# Reshaping a minibinder against a NIPSNAP domain-containing protein

Our target is a NIPSNAP domain-containing protein.

Target sequence: MPVIFEVLQYTLKKGTGHQFHSVMLNESIPLHVECGLKVVNFGNSLDNSDKYFLIRSFSDIGTMEQKLESFYASDKWRNGPRTAIVSMIEESHRVLLDEFNF

Starting binder: SPPSEEELRRALAESKSKPFRALVRAIIRAAREKGKEEKAREVIRQAFRFIRKLPKSEQQPATLFLLRLAAEVLD

Co-folded model of the target and the binder:
């Protein structure tokens, strides 16, 4: 079955990179799993802690759109880590891949 | 691809946390039993909460391990 990968790159407010990672580790990542989202990898950029990446996988684009819409609309997200996470993100960029090989 | 039994055994042997290893075993056992999917989800939640008690250097690797395990045992 085809698999797609969503690669997100965040530019964070200056000096917030480690705080952002703490919210990811403690709240956002566990919530992704609880809500049926598959996270491949995440973390601060090696050369700039205020640059951050998140890689998620989905079976197809339609499923991705449906699951992400449901996740971000959910009370668990909106009443949980959303405020902290959104407050630290200045920019977000997305690349979709249909293969993740080296 | 899901981790093999040998990869799981190797990763578990490298963890010095006996409670974390016990949680991982409980997840695998729950996932193998029919009708136990919600139990597996609950143990996974416990495992994520426990990760916060691990040394800082171990938290990211343990989280990545749980992510792969959850992807294998949950839909």
């Amino acid at each position: 079955m085809p698999v797609i990968f969503e690669v997100l790159q965040y530019t964070l407010k200056k000096g917030t990179g480690h705080q952002f990672h703490s919210v990811m580790l403690n709240e956002s990542i566990p919530l992704h799993v609880e809500c049926g989202l598959k996270v491949v990898n995440f973390g601060n950029s090696l050369d700039n802690s205020d640059k951050y990446f998140l890689i998620r996988s989905f079976s197809d684009i339609g499923t991705m759109e449906q699951k992400l819409e449901s996740f971000y609309a959910s009370d668990k997200w909106r009443n949980g880590p959303r405020t902290a996470i959104v407050s630290m993100i200045e920019e977000s960029h997305r690349v979709l891949l249909d293969e993740f090989n080296f | 691809s899901p981790p093999s039994e040998e990869e799981l055994r190797r990763a578990l042997a490298e963890s010095k946390s006996k409670p974390f290893r016990a949680l991982v075993r409980a997840i695998i056992r729950a996932a193998r039993e029919k009708g136990k999917e919600e139990k597996a989800r609950e143990v996974i939640r416990q495992a994520f909460r426990f990760i916060r008690k691990l040394p800082k250097s171990e938290q990211q690797p343990a989280t990545l391990f749980l992510l792969r395990l959850a992807a294998e045992v949950l839909d």

Every structure and binding outcome here comes from computation rather than measurement.

## Pro2Leu + Leu67Ala + Glu72Asp

We begin on the binder's fourth helix, where Leu67 rests against the target's Ile29, Val39 and Phe42. Binder residues Pro2 and Glu72 make no lasting contact.

Together, the swaps are predicted to stabilize the complex, and this variant becomes our reference, the design we build on. Ala67 only grazes the target, but binder Gln60 now reaches target His21 and Leu25, and binder Thr63 reaches target Ile29. Perhaps the smaller side chain lets the helix settle closer.

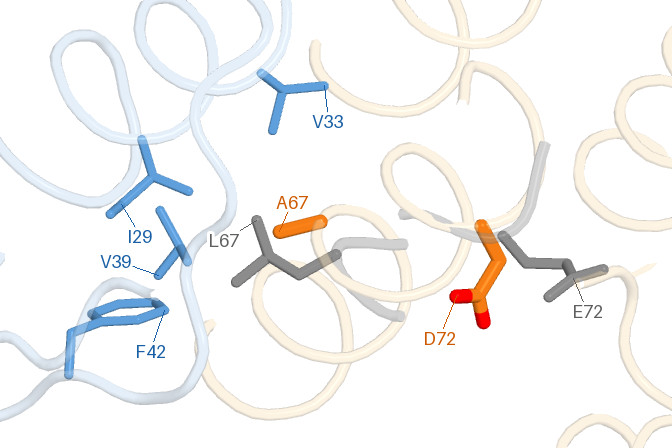
Leu67Ala + Glu72Asp with target Ile29, Val33, Val39 and Phe42; old side chains are gray, new ones orange and target residues blue. Only one of the repeated predictions is pictured each time, with dashes for its possible hydrogen bonds; the text goes by what most predictions agree on, which may be fewer bonds.

## Ser1Asp + Thr63Ile

The binder's Thr63 nestles against target Leu25, Ile29 and Phe42, while its Ser1 has no steady partner.

This variant scores below the reference. Of those three contacts, Ile63 keeps only Phe42, and binder Arg68 loses its hydrogen bond to the backbone of target Val40. Isoleucine is more hydrophobic than threonine, but may be too bulky here.

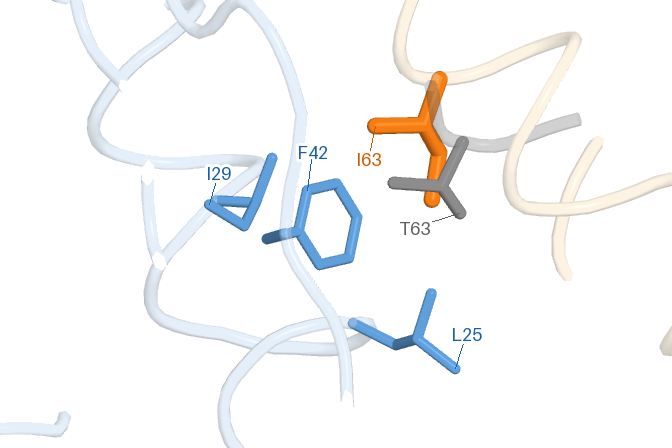
Thr63Ile beside target Leu25, Ile29 and Phe42.

## Phe48Ser + Arg52Glu

On the binder's third helix, Phe48 covers target Pro30 and Val33, and Arg52 leans on target Asn26.

Predicted binding is essentially unchanged, so the reference stays. Both new side chains merely brush their partners, but binder Ile44 and Arg45 gain contact with target Val33 and Glu34, respectively, which may compensate.

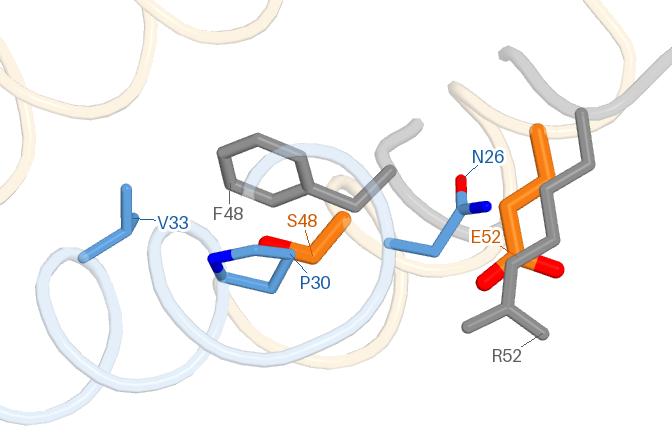
Phe48Ser + Arg52Glu with target Asn26, Pro30 and Val33.

## Leu64Met + Arg68Lys

Binder Leu64 lies against target Asn41 and Phe42, one helical turn from Arg68 and its bond to target Val40.

The modelled interaction gets weaker. Met64 keeps both partners, whereas Lys68 finds no steady one. Lysine preserves the charge, so the bond probably depends on arginine's reach and geometry.

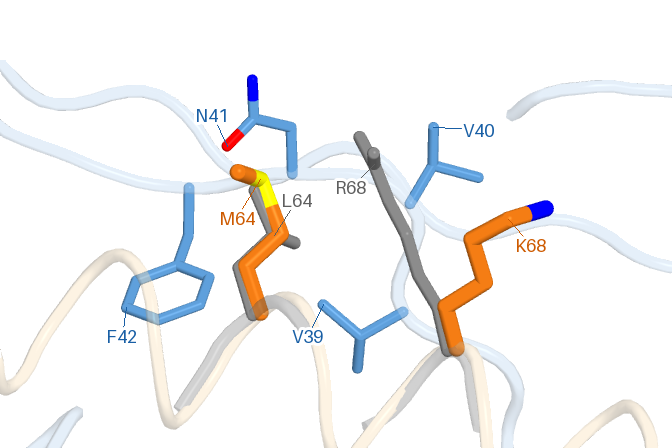
Leu64Met + Arg68Lys along target Val39 to Phe42.

## Arg45Pro + Leu64Phe + Ala70Leu

Again the binder's Leu64, on target Asn41 and Phe42, is swapped. Its Arg45 and Ala70 only skim target Glu34 and Val33, respectively.

We get a far poorer predicted binder, with no reliable placement on the target. Proline may disrupt the third helix, or the larger side chains may crowd the interface.

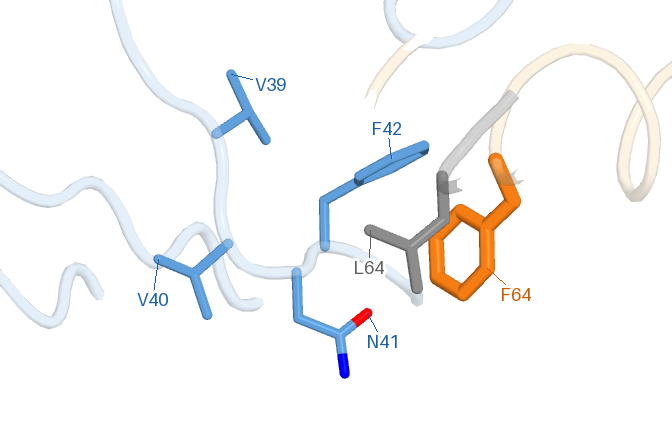
Leu64Phe with target Val39 to Phe42.

## Arg52Leu + Ala67Leu + Ala71Thr

In the reference, Arg52 touches target Asn26, Ala71 touches target Lys38, and Ala67 sits lightly over target Ile29, Val33 and Val39.

These swaps are expected to hurt badly, and the bound arrangement becomes uncertain. Restoring leucine might undo the first variant's fit, though we cannot separate the three effects.

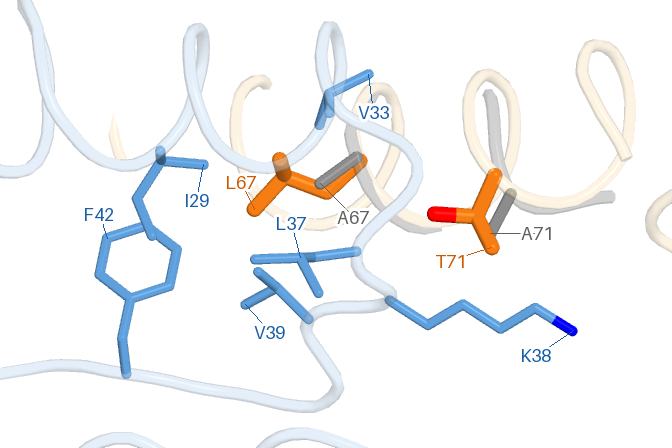
Ala67Leu + Ala71Thr, overlaid on the earlier design's pose, with target Ile29, Val33, Lys38 and Val39.

## Leu64Val + Arg68Ile

Here two side chains that branch next to the backbone replace binder Leu64 and Arg68, which hold the target strand from Val40 to Phe42.

The variant scores far below the reference and yields no trustworthy complex. Isoleucine's side chain cannot hydrogen-bond, and both newcomers suit helices less well; either could contribute.

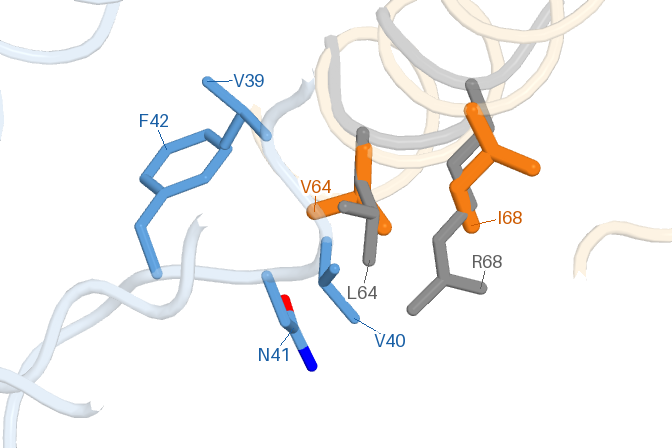
Leu64Val + Arg68Ile beside target Val39 to Phe42.

## Arg25Met + Ala71Ser

The binder's Arg25, on the second helix, has no steady target contact. Its Ala71 rests on target Lys38.

This pair is expected to help, and both swaps enter the reference. Met25 also lacks a partner, and Ser71 just grazes target Leu37 and Lys38. The contacts do not explain the gain.

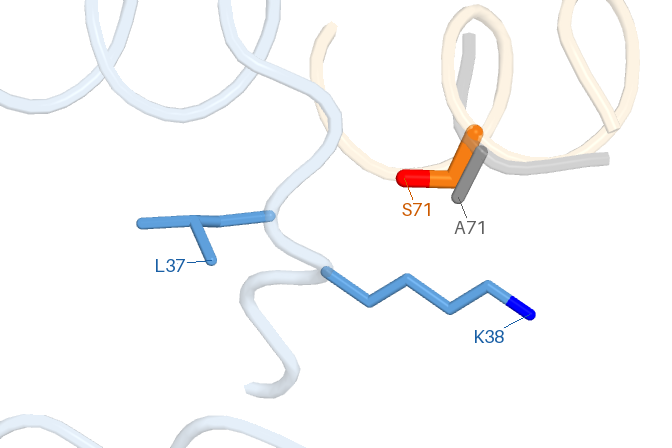
Ala71Ser near target Leu37 and Lys38.

## Ile28Leu + Leu69Phe

Neither Ile28, on the binder's second helix, nor Leu69, on its fourth, consistently touches the target.

The modelled interaction gets stronger, and we carry both swaps forward. The new residues make no steady target contact either. They might improve the binder's internal packing, but that is conjecture.

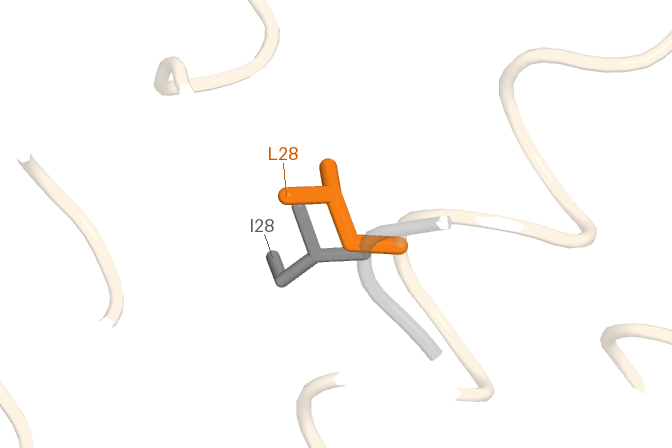
Ile28Leu, with no target residue near enough to draw.

## Arg41Phe + Phe48Leu

On the third helix, binder Arg41 hydrogen-bonds to the backbone of target Glu34, while binder Phe48 covers target Pro30 and Val33.

The swaps are predicted to destabilize the complex greatly. Both new residues touch Glu34, and Leu48 keeps the old partners, but the hydrogen bond disappears, as does binder Arg45's salt bridge to Glu34. A new bridge from binder Asp72 to target Lys38 apparently cannot make up for them.

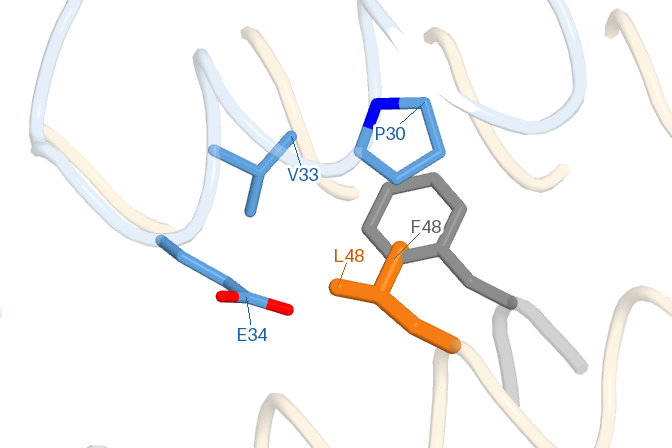
Phe48Leu with target Pro30, Val33 and Glu34.

## Arg41Glu + Arg68Met

Both of these binder arginines bond to the target's backbone, Arg41 at Glu34 and Arg68 at Val40.

The result is a much poorer predicted binder with no dependable docking. Neither replacement can donate those hydrogen bonds, and Glu41 may also repel target Glu34.

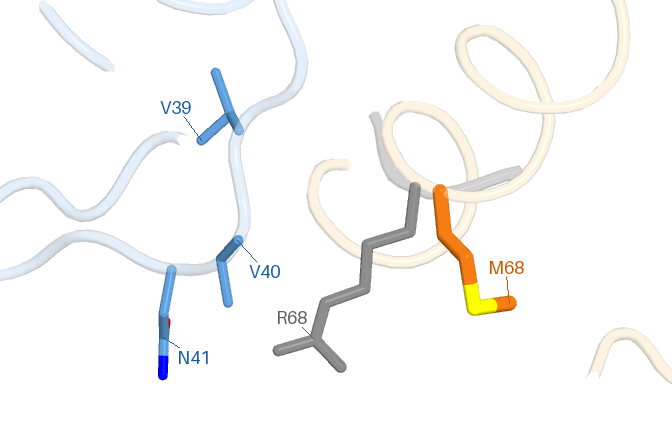
Arg68Met beside target Val39, Val40 and Asn41.

## Arg52Thr + Thr63Glu

In the current reference, Arg52 both touches target Asn26 and hydrogen-bonds to its backbone. Binder Thr63 sits among target Leu25, Ile29 and Phe42.

The modelled interaction weakens sharply, leaving the contacts uncertain. Pushing a charge into that hydrophobic patch is a plausible cause.

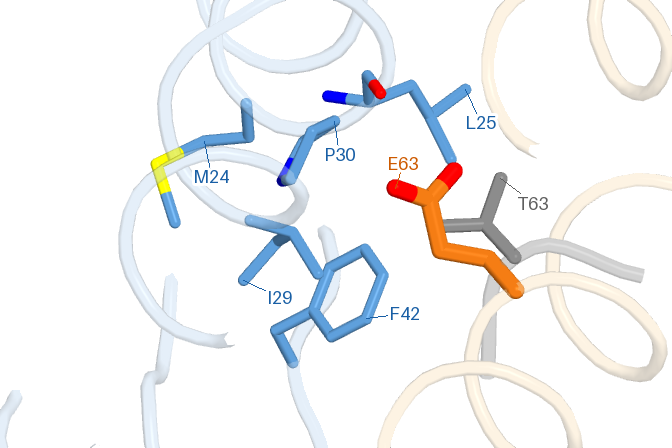
Thr63Glu with target Leu25, Ile29 and Phe42.

## Ile44Met + Gln59Phe + Leu64Ile

Binder Ile44 and Gln59 lightly touch target Val33 and Leu25, respectively, and binder Leu64 presses on target Asn41 and Phe42.

This combination scores far below the reference, and no convincing binding mode emerges. Isoleucine may fit the strand poorly, but either companion swap could matter too.

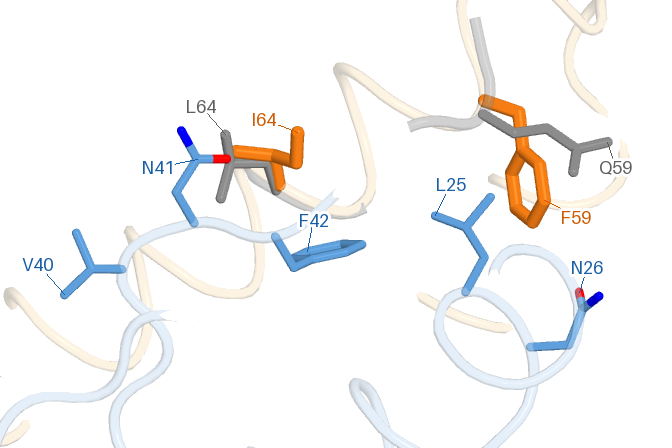
Gln59Phe + Leu64Ile with target Leu25, Asn41 and Phe42.

## Ile44Leu + Gln60Met

Binder Gln60 does two jobs: it contacts target His21, Leu25 and Phe42, and hydrogen-bonds to the Phe42 backbone. Binder Ile44 skims target Val33.

The pair is expected to hurt considerably. Leu44 meets Val33 more fully, but Met60 retains only its packing against Phe42. Methionine lacks glutamine's amide, which probably anchors this end of the helix.

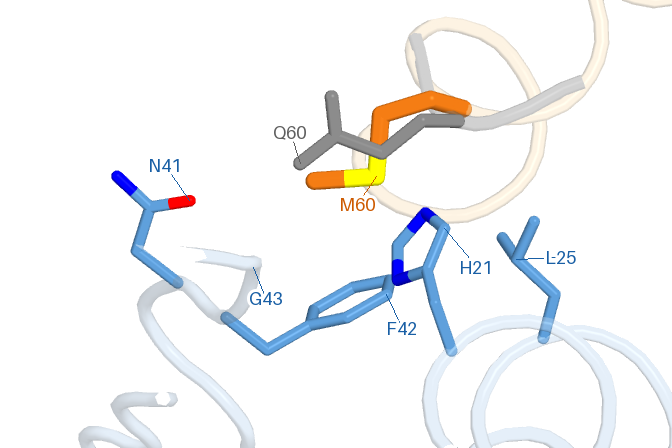
Gln60Met among target His21, Leu25 and Phe42.

## Leu8Val + Ala67Leu

Leu8, on the binder's first helix, has no steady target partner, and binder Ala67 just brushes target Ile29 and Val33.

Predicted binding is far weaker. Leu67 regains target Ile29, Val39 and Phe42, yet the binder's Arg45, Gln60 and Thr63 lose their links to target Glu34, His21 and Ile29, respectively. Bulk here seems to cost contacts elsewhere, echoing the first variant, although Leu8Val may contribute.

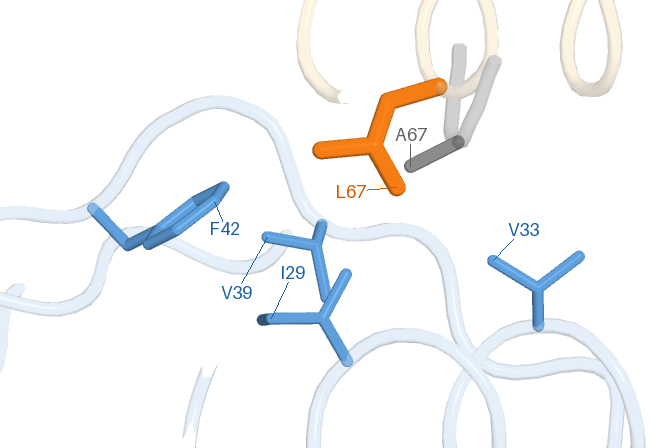
Ala67Leu with target Ile29, Val33, Val39 and Phe42.

## Arg52Tyr + Arg68Leu

These swaps replace the binder arginines that bond to the backbone at target Asn26 and Val40.

They are predicted to destabilize the complex severely, and the binder's position is unresolved. Leucine cannot supply the Val40 bond, a likely part of the cost.

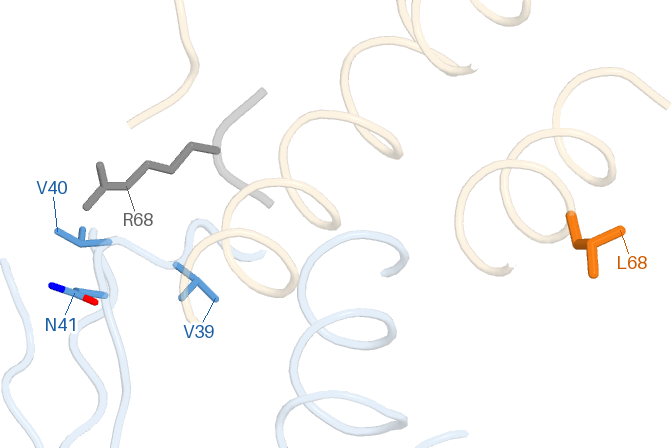
Arg68Leu, overlaid on the earlier design's pose, with target Val39, Val40 and Asn41.

## Arg52Val + Leu64Ile

Now valine replaces binder Arg52, the partner of target Asn26, and isoleucine replaces binder Leu64, which spans target Asn41 and Phe42.

This is a poorer predicted binder. Val52 hardly reaches Asn26 and makes no hydrogen bond, while Ile64 keeps only Phe42. Shorter reach and altered branching may each play a part.

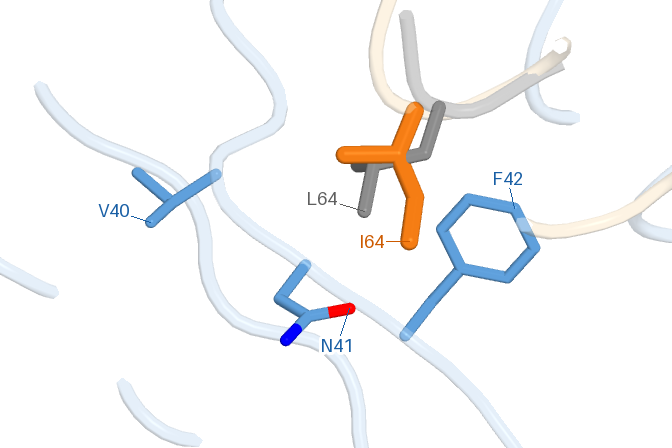
Leu64Ile beside target Val40, Asn41 and Phe42.

## Phe48Val + Arg52Ile

Binder Phe48, over target Pro30 and Val33, and binder Arg52, bonded to target Asn26, both give way to smaller, branched residues.

The modelled interaction gets much weaker, with no clear bound structure. Serine and glutamate were tolerated here in an earlier reference, so lost contacts may not be the whole story. Two residues branched next to the backbone might unsettle the third helix.

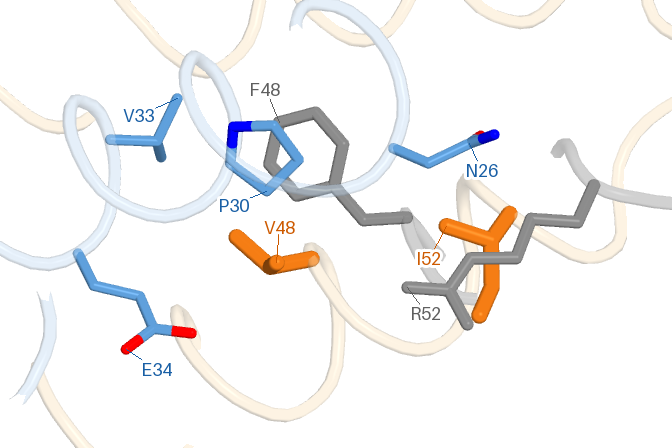
Phe48Val + Arg52Ile with target Asn26, Pro30, Val33 and Glu34.

## Pro2Leu + Arg25Met + Ile28Leu + Leu67Ala + Leu69Phe + Ala71Ser + Glu72Asp

The best design overall carries these seven swaps and is a far better predicted binder than the start, with a confidently modelled interface.

Final binder: SLPSEEELRRALAESKSKPFRALVMAILRAAREKGKEEKAREVIRQAFRFIRKLPKSEQQPATLFLARFASDVLD

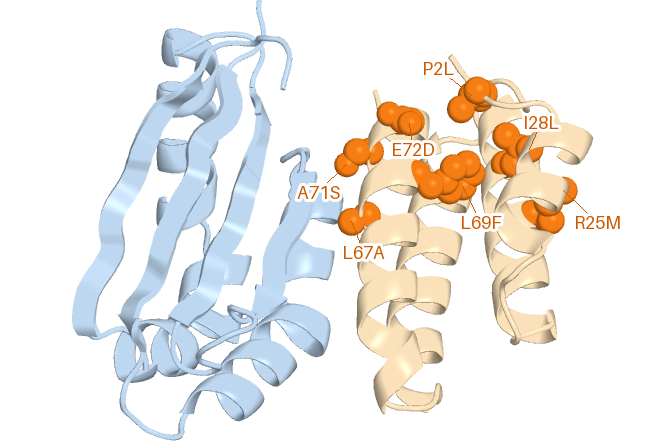
The final complex, with the target pale blue, the binder pale orange and side chains changed from the start as orange spheres.

So what does this target want? Because the swaps always come in groups, lessons about single positions remain inferences. On the binder's fourth helix, the predictions favor a close fit around target Leu25, Ile29 and Phe42: a hydrogen-bonding glutamine at 60, a compact threonine at 63, leucine at 64 and a small alanine at 67.

Around that patch, they favor polar anchors. Binder Arg41, Arg52 and Arg68 bond to the target backbone at Glu34, Asn26 and Val40, while binder Arg45 and Asp75 form salt bridges with target Glu34 and Lys38. Binder Phe48 covers target Pro30 and Val33, though it and Arg52 appear replaceable in one combination.

The predictions disfavor variants that add bulk at binder position 67, put a larger or charged residue at 63, replace Leu64, or give up the hydrogen bonds of Arg41, Gln60 or Arg68 for hydrophobic side chains.